Fitting a minibinder to an exposed strand of an oxidoreductase

The binder covers an exposed beta strand and its neighbouring loops on the target, a pyruvate/ketoisovalerate oxidoreductase catalytic domain-containing protein from Chloroflexota. All structures and binding outcomes here are computed predictions, not measurements.

Target sequence: MREATNFLLAGVGGQGTILASDVLVNVGLAAGYQAKQAEVHGMSQRGGSVTSFVRWGRVVYSPLVGGGEVDVLLAFEKAEALRNLNQLRLGALALINLAAIEPVTVTSGGQSYPTDDTLRSKVAEVTRNVIYVDGEAKASELGNIRTANVVLLGALSALMEREGLTGAELSADAWLAVITERVPPKFVELNRQAFEVGWEAVTGTG

Starting binder, 74 residues: GEYTLEIRPADGPPVAVVPLPFELDDDLDDDDLEKILALADRLVDRLARRTGRNDWRATIRDEDGDPIHYVLFR

Modelled complex:
């Protein structure tokens, strides 16, 4: 069990970042960690931005994570990934969704949206422990694009296990138990499938 | 005018309003936001210990009273 794990979830409204961060907090709590969260919402020029700090640990006094101390990034949106790279420790684990949700400043012609090449180049300056997943494509193949957040959670769970950030108390079944409590019963099986698809994107060749 | 930090329980009225020493337009740079978040965290921690409540909302408002950011602590 690690002394503490510092998470940053970065995305925009409507991507299910709120559910994902709630699941993450409760997975930590169910595993016997202390867990705390602070969720920051932007209004003006950062309208739509949602950034959540989550910490798991044996003792957690504050949900806030200092610059350069993030261990794990889960980015739901590419530009939000870039905006938050400076918060990662060198060699941090990063899971980056390939969705592009352009902010108003880009759609109004005031700024350009980053290319995938720019994203990959900038991420490589910080860490080589990165996985890119098209959560929306995988969720759409299951018939419901709104499960993209759970696809990403499955990938994150698998990635953390691969990197030794989990123990038996943080198994895929533990994550699924928390998820199934937080979705309507009629969507439990769909979300289980979404989680498994995300898991397989990390562990398997599909 | 001046920007303010408003602290409230998730389901109740504001219990603290603190003036901020920053004079900013409609957005904050990342360094300013980090400082305000640290202040909010300290105030929320003190209020949580005093009241036993863990669900708090901090709202950063500009000089016109318009919200710029809000932060949910849990």
């Amino acid at each position: 069990m690690r002394e503490a794990t510092n998470f940053l979830l970065a995305g925009v409204g409507g991507q299910g970042t709120i559910l994902a961060s709630d699941v993450l907090v409760n997975v930590g709590l169910a595993a016997g960690y202390q867990a705390k969260q602070a969720e920051v919402h932007g209004m003006s020029q950062r309208g739509g931005s949602v950034t959540s700090f989550v910490r798991w640990g044996r003792v957690v006094y504050s949900p806030l994570v200092g610059g350069g101390e993030v261990d794990v990034l889960l980015a739901f949106e590419k530009a939000e990934a870039l905006r938050n790279l400076n918060q990662l420790r060198l060699g941090a684990l990063a899971l980056i969704n390939l969705a592009a949700i352009e902010p108003v400043t880009v759609t109004s012609g005031g700024q350009s949206y980053p290319t995938d090449d720019t994203l990959r180049s900038k991420v490589a300056e910080v860490t080589r422990n990165v996985i890119y997943v098209d959560g929306e494509a995988k969720a759409s193949e299951l018939g419901n694009i709104r499960t993209a957040n759970v696809v990403l959670l499955g990938a994150l769970s698998a990635l953390m296990e691969r990197e030794g950030l989990t123990g038996a108390e943080l198994s895929a079944d533990a994550w699924l138990a928390v998820i199934t409590e937080r979705v309507p019963p009629k969507f439990v099986e769909l979300n289980r499938q979404a989680f498994e698809v995300g898991w397989e994107a990390v562990t398997g060749t599909g | 005018g001046e920007y303010t930090l408003e602290i409230r329980p998730a389901d109740g009225p504001p219990v603290a309003v603190v003036p901020l020493p920053f004079e900013l337009d409609d957005d904050l740079d990342d360094d300013d936001l980090e400082k305000i978040l640290a202040l909010a965290d300290r105030l929320v921690d003190r209020l949580a210990r005093r009241t036993g409540r863990n669900d708090w909302r901090a709202t950063i408002r500009d000089e016109d009273g318009d919200p710029i950011h809000y932060v949910l602590f849990r």

The binder's fourth strand pairs with the target: Ile68, Tyr70, Leu72 and Arg74 make backbone hydrogen bonds to target Met43, His41, Glu39 and Gln37, respectively. Its first helix lies alongside. Each mutant is built on, and compared with, the best design so far, called the template.

With isoleucine in place of Asp41 in that helix, affinity will probably decrease. The aspartate hydrogen-bonds to target Ser62 and rests against target Leu64. Isoleucine's side chain cannot make that bond, which may be why the mutant has no reliable docked arrangement.

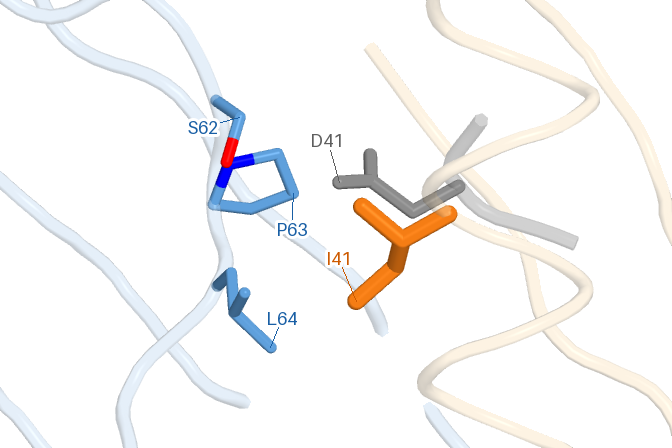
Isoleucine (orange) in place of binder Asp41 (gray), with target Ser62, Pro63 and Leu64 (blue). The close-ups each come from a single predicted structure, whose polar contacts are dashed; only those that persist from model to model count as bonds in the text.

The substitution of tyrosine in place of Asp27 reduces predicted affinity. This binder loop residue has no stable contact to lose, so the contacts do not explain why the mutant cannot be placed with confidence.

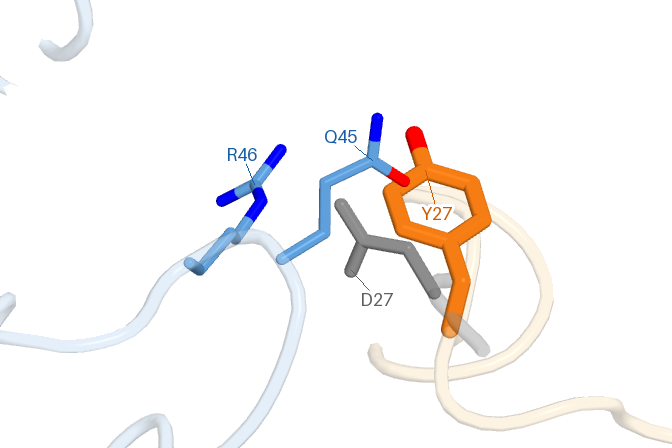
Tyrosine in place of binder Asp27, with target Gln45 and Arg46.

With leucine in place of Phe73 and glutamine in place of Arg74 on the binder, computed affinity falls far below the template's. Phe73 lies against target Ala38 and Pro63, while Arg74 ends the strand pairing. The mutant has no dependable bound structure, and neither substitution can be blamed alone.

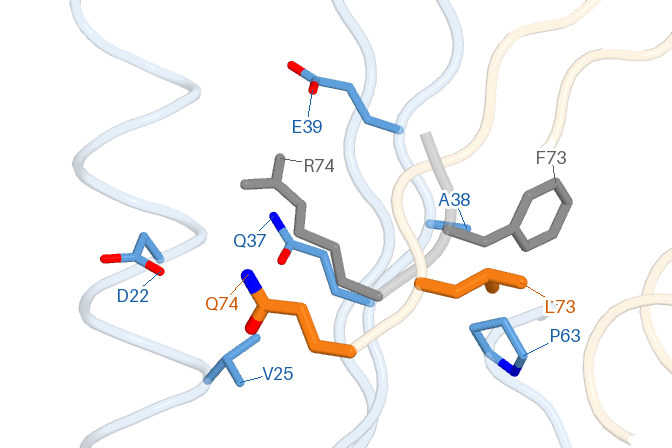
Leucine and glutamine in place of binder Phe73 and Arg74, with target Asp22, Gln37, Ala38 and Pro63.

The mutant with leucine in place of Asp30 is predicted to be a far worse binder than the template. This first-helix aspartate has no steady partner in the starting complex, and the mutant's placement is uncertain. Its negative charge may suit the nearby target Arg46 and Arg83.

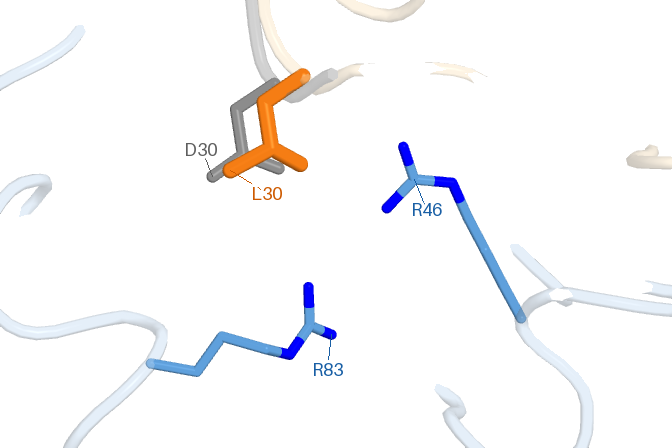
Leucine in place of binder Asp30, with target Arg46 and Arg83.

Leucine in place of His69, on the pairing strand, improves predicted binding. Histidine lies against target Gly42, whereas leucine reaches target Val40, plausibly a better nonpolar match. Binder Tyr70 loses a hydrogen bond to target His41, but binder Leu72 now leans on that histidine, and binder Arg74 gains a salt bridge to target Asp22. This mutant becomes the template.

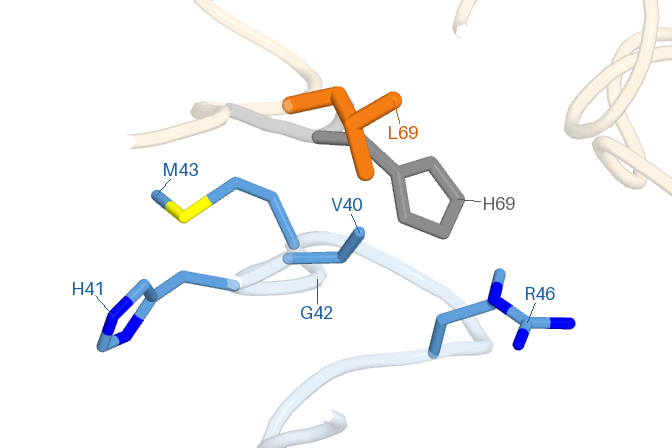
Leucine in place of binder His69, with target Val40, His41 and Gly42.

Carrying tyrosine in place of both Arg53 and Phe73, the binder is expected to underperform the template by a wide margin. Loop position 53 makes no lasting contact either way. Tyr73 keeps target Pro63 but loses target Ala38, perhaps because its hydroxyl fits poorly. Binder Val71 and Leu72 also lose packing, and a salt bridge that the template makes from binder Asp30 to target Arg46 disappears. Either substitution could contribute.

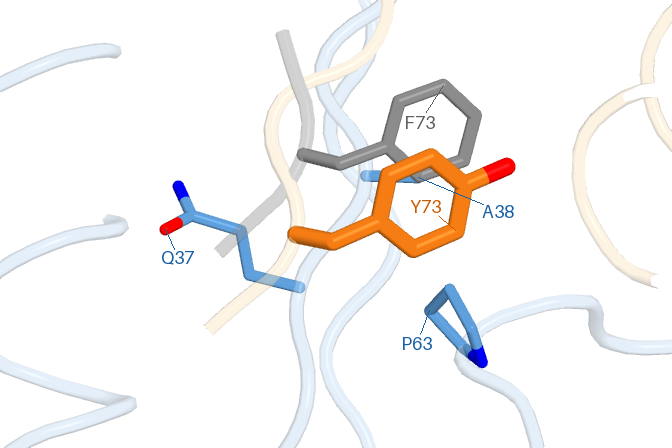
Tyrosine in place of binder Phe73, with target Gln37, Ala38 and Pro63.

With lysine in place of Leu33 in the first helix, affinity will probably drop. Leucine grazes target Val40 and Arg46; lysine holds neither, and binder Asp30 loses its bridge to that arginine. A positive charge may be unwelcome so close to another.

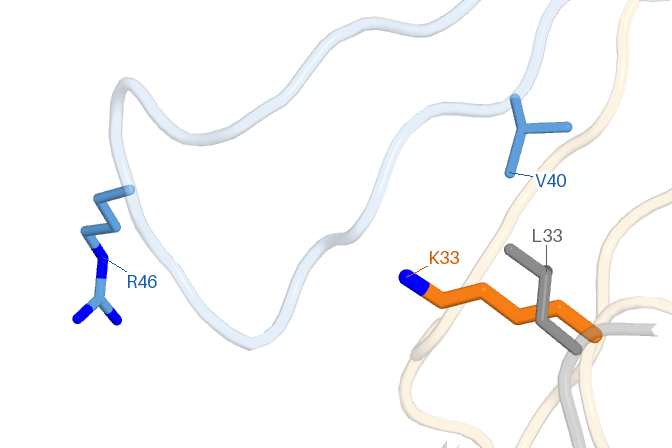
Lysine in place of binder Leu33, with target Val40 and Arg46.

The substitution of arginine in place of Leu72 enhances predicted affinity. The backbone bond to target Glu39 persists, while packing against target His41 is lost. Attraction to the glutamate could help, but no salt bridge appears, so the contacts leave the gain unexplained. Arg72 joins Leu69 in the template.

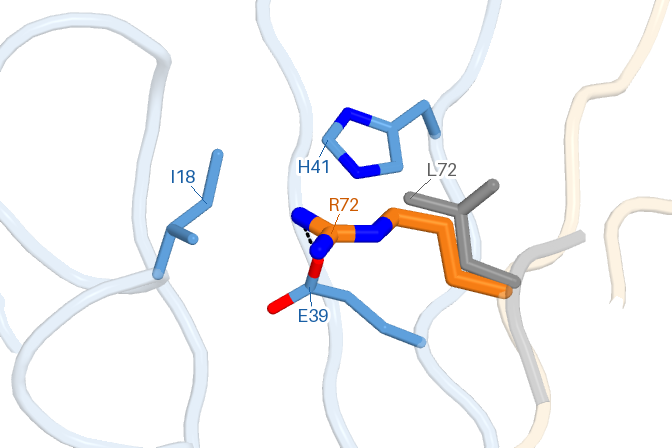
Arginine in place of binder Leu72, with target Ile18, Glu39 and His41.

With leucine in place of Phe73 and glutamate in place of Arg74, modelled affinity is far lower than the template's. No convincing complex emerges. In the template, Arg74 touches target Gln37 and forms a salt bridge with target Asp22, which glutamate would probably repel. Losing the neighbouring aromatic ring may also matter.

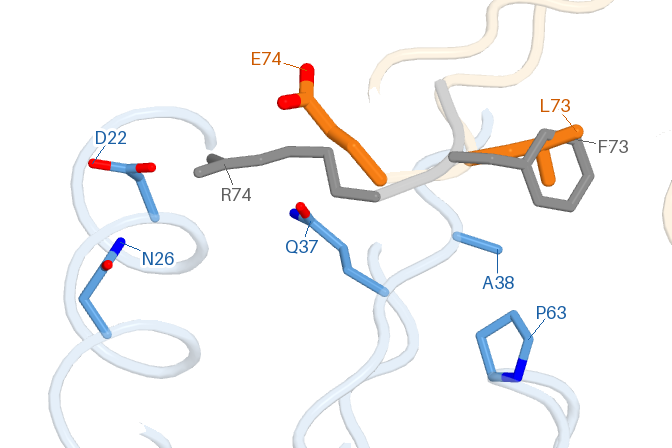
Leucine and glutamate in place of binder Phe73 and Arg74, laid onto the template's pose, with target Asp22, Gln37, Ala38 and Pro63.

The mutant with aspartate in place of Leu28 and tryptophan in place of Pro67 is a far worse predicted binder than the template. Both positions are in loops. Leu28 holds target Arg46 through packing and a backbone hydrogen bond, and Pro67 sits against target Met43. The mutant cannot be docked reliably, perhaps because one or both loops change shape.

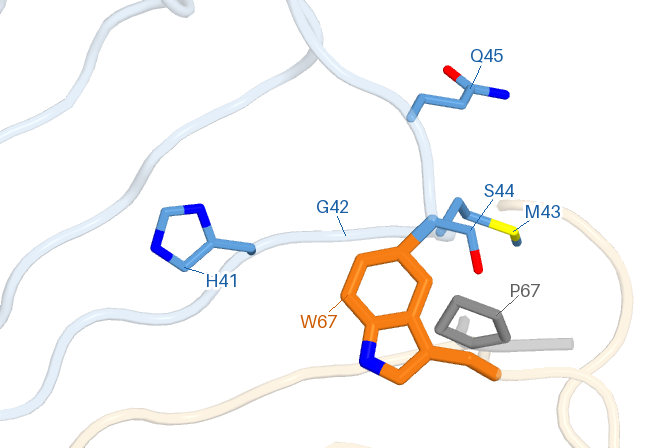
Tryptophan in place of binder Pro67, with target Gly42, Met43 and Ser44.

Valine in place of Ile68 has essentially no effect on predicted binding. Both residues bond to target Met43 through the backbone, which probably explains the tolerance for a shorter side chain. Binder Arg74 loses its packing against target Gln37 at no evident cost. The template keeps isoleucine.

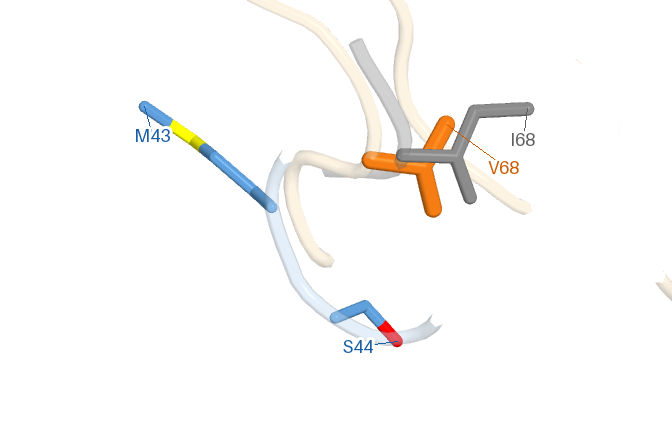
Valine in place of binder Ile68, with target Met43 and Ser44.

Carrying methionine in place of Glu34 and valine in place of Ala58, the binder is expected to outperform the template. On the first helix, glutamate has no steady partner, while methionine brushes target Phe53, Val65 and Gln87. Binder Leu37 now also reaches target Phe53, and binder Asp30 gains a salt bridge to target Arg83. Methionine may settle the helix on this largely nonpolar patch, though Val58, in the third strand and out of contact, could act through the fold. Both enter the template.

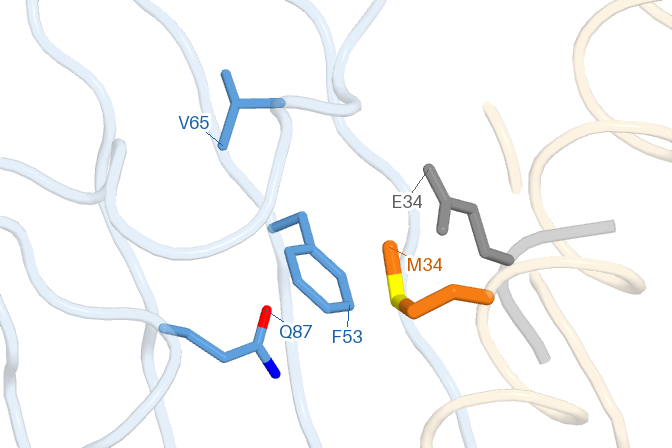
Methionine in place of binder Glu34, with target Phe53, Val65 and Gln87.

With glutamine in place of Leu33, affinity will probably decline. Light contact with target Val40 and Arg46 remains, but binder Leu37 parts from target Phe53. Since neutral glutamine and charged lysine both fare worse, the shared cause is plausibly the loss of leucine's nonpolar shape.

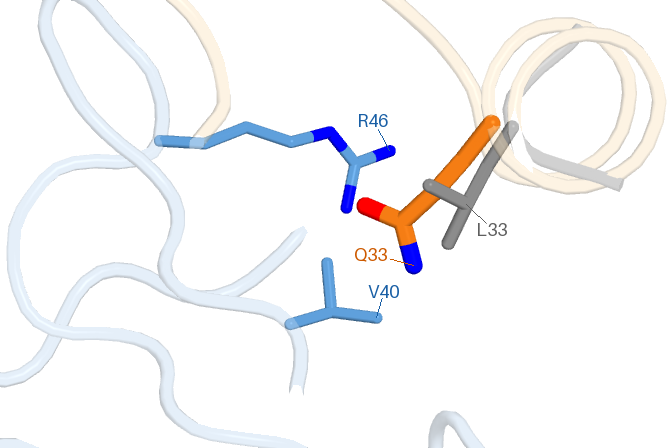
Glutamine in place of binder Leu33, with target Val40 and Arg46.

The double substitution of leucine in place of Asp27 and valine in place of Leu37 reduces predicted affinity. Position 27 only skims target Gln45 either way. The shorter valine keeps target Val40 and Leu64 but misses target Phe53. Binder Met34 closes on that ring, while binder Phe73 loses target Pro63. Reduced reach may be responsible, but replacing Asp27 was also unfavorable earlier.

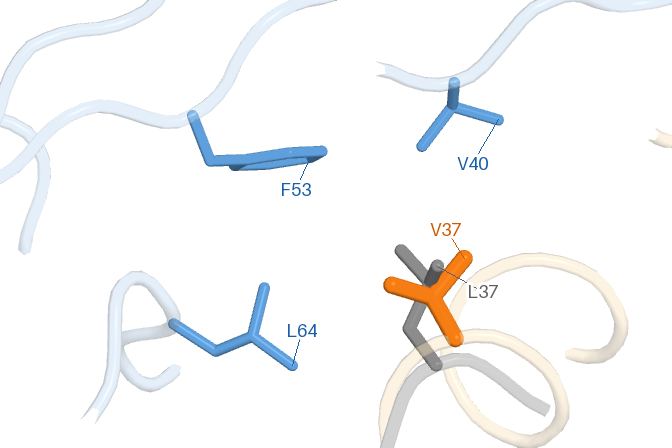
Valine in place of binder Leu37, with target Val40, Phe53 and Leu64.

With threonine in place of Tyr70 and aspartate in place of Arg74, computed affinity falls steeply from the template's. Both keep their backbone bonds, but threonine loses the ring's packing against target His41 and Met43, and aspartate loses the salt bridge to target Asp22 and the extra contacts with target Gln37. Binder Arg72 takes over the bridge, yet binder Leu28 loses its hydrogen bond and binder Pro67 its packing. Strand pairing alone appears insufficient, although the two substitutions cannot be separated.

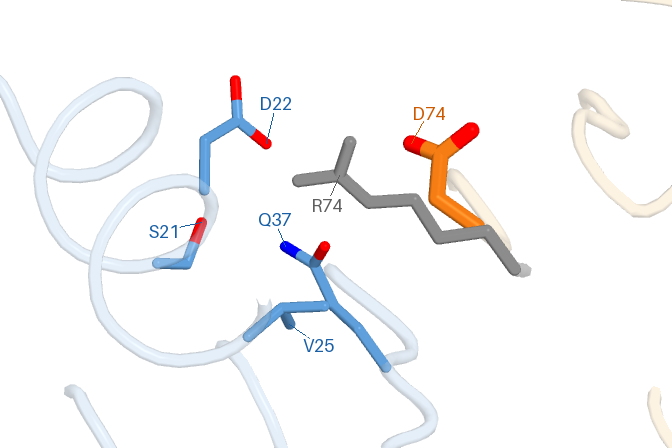
Aspartate in place of binder Arg74, with target Ser21, Asp22, Val25 and Gln37.

The best design carries Met34, Val58, Leu69 and Arg72. It is predicted to bind far better than the start, with a confidently modelled interface.

Final sequence: GEYTLEIRPADGPPVAVVPLPFELDDDLDDDDLMKILALADRLVDRLARRTGRNDWRVTIRDEDGDPILYVRFR

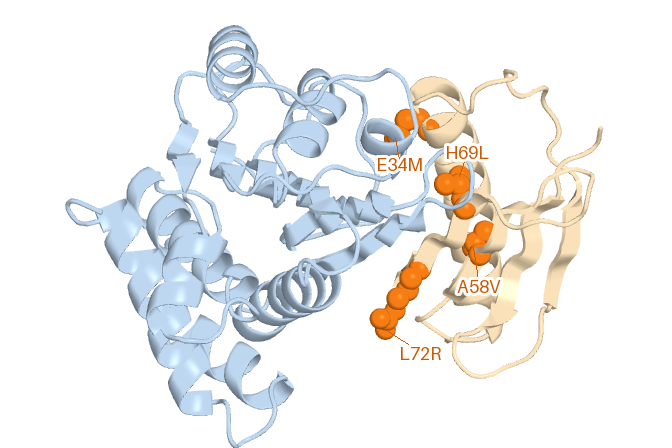
The final complex, with the target pale blue, the binder pale orange and the substituted side chains as orange spheres.

The predictions favor a binder strand that pairs through positions 68, 70, 72 and 74 and adds side-chain contacts: leucine at 69 and valine at 71 near target Val40, tyrosine at 70 against target His41 and Met43, and phenylalanine at 73 against target Ala38 and Pro63. They favor arginine at 72, and at 74 facing target Asp22, while 68 accepts isoleucine or valine.

On the helix, they favor nonpolar residues at 33, 37 and possibly 34, flanked by aspartates at 30, for target Arg46 and Arg83, and at 41, for target Ser62. They argue against polar residues at 33 and hydrophobic replacements for the aspartates at 27, 30 and 41. Acidic residues at 74 and changes to binder Leu28, Pro67, Tyr70 or Phe73 also look best avoided, though that evidence comes only from paired substitutions.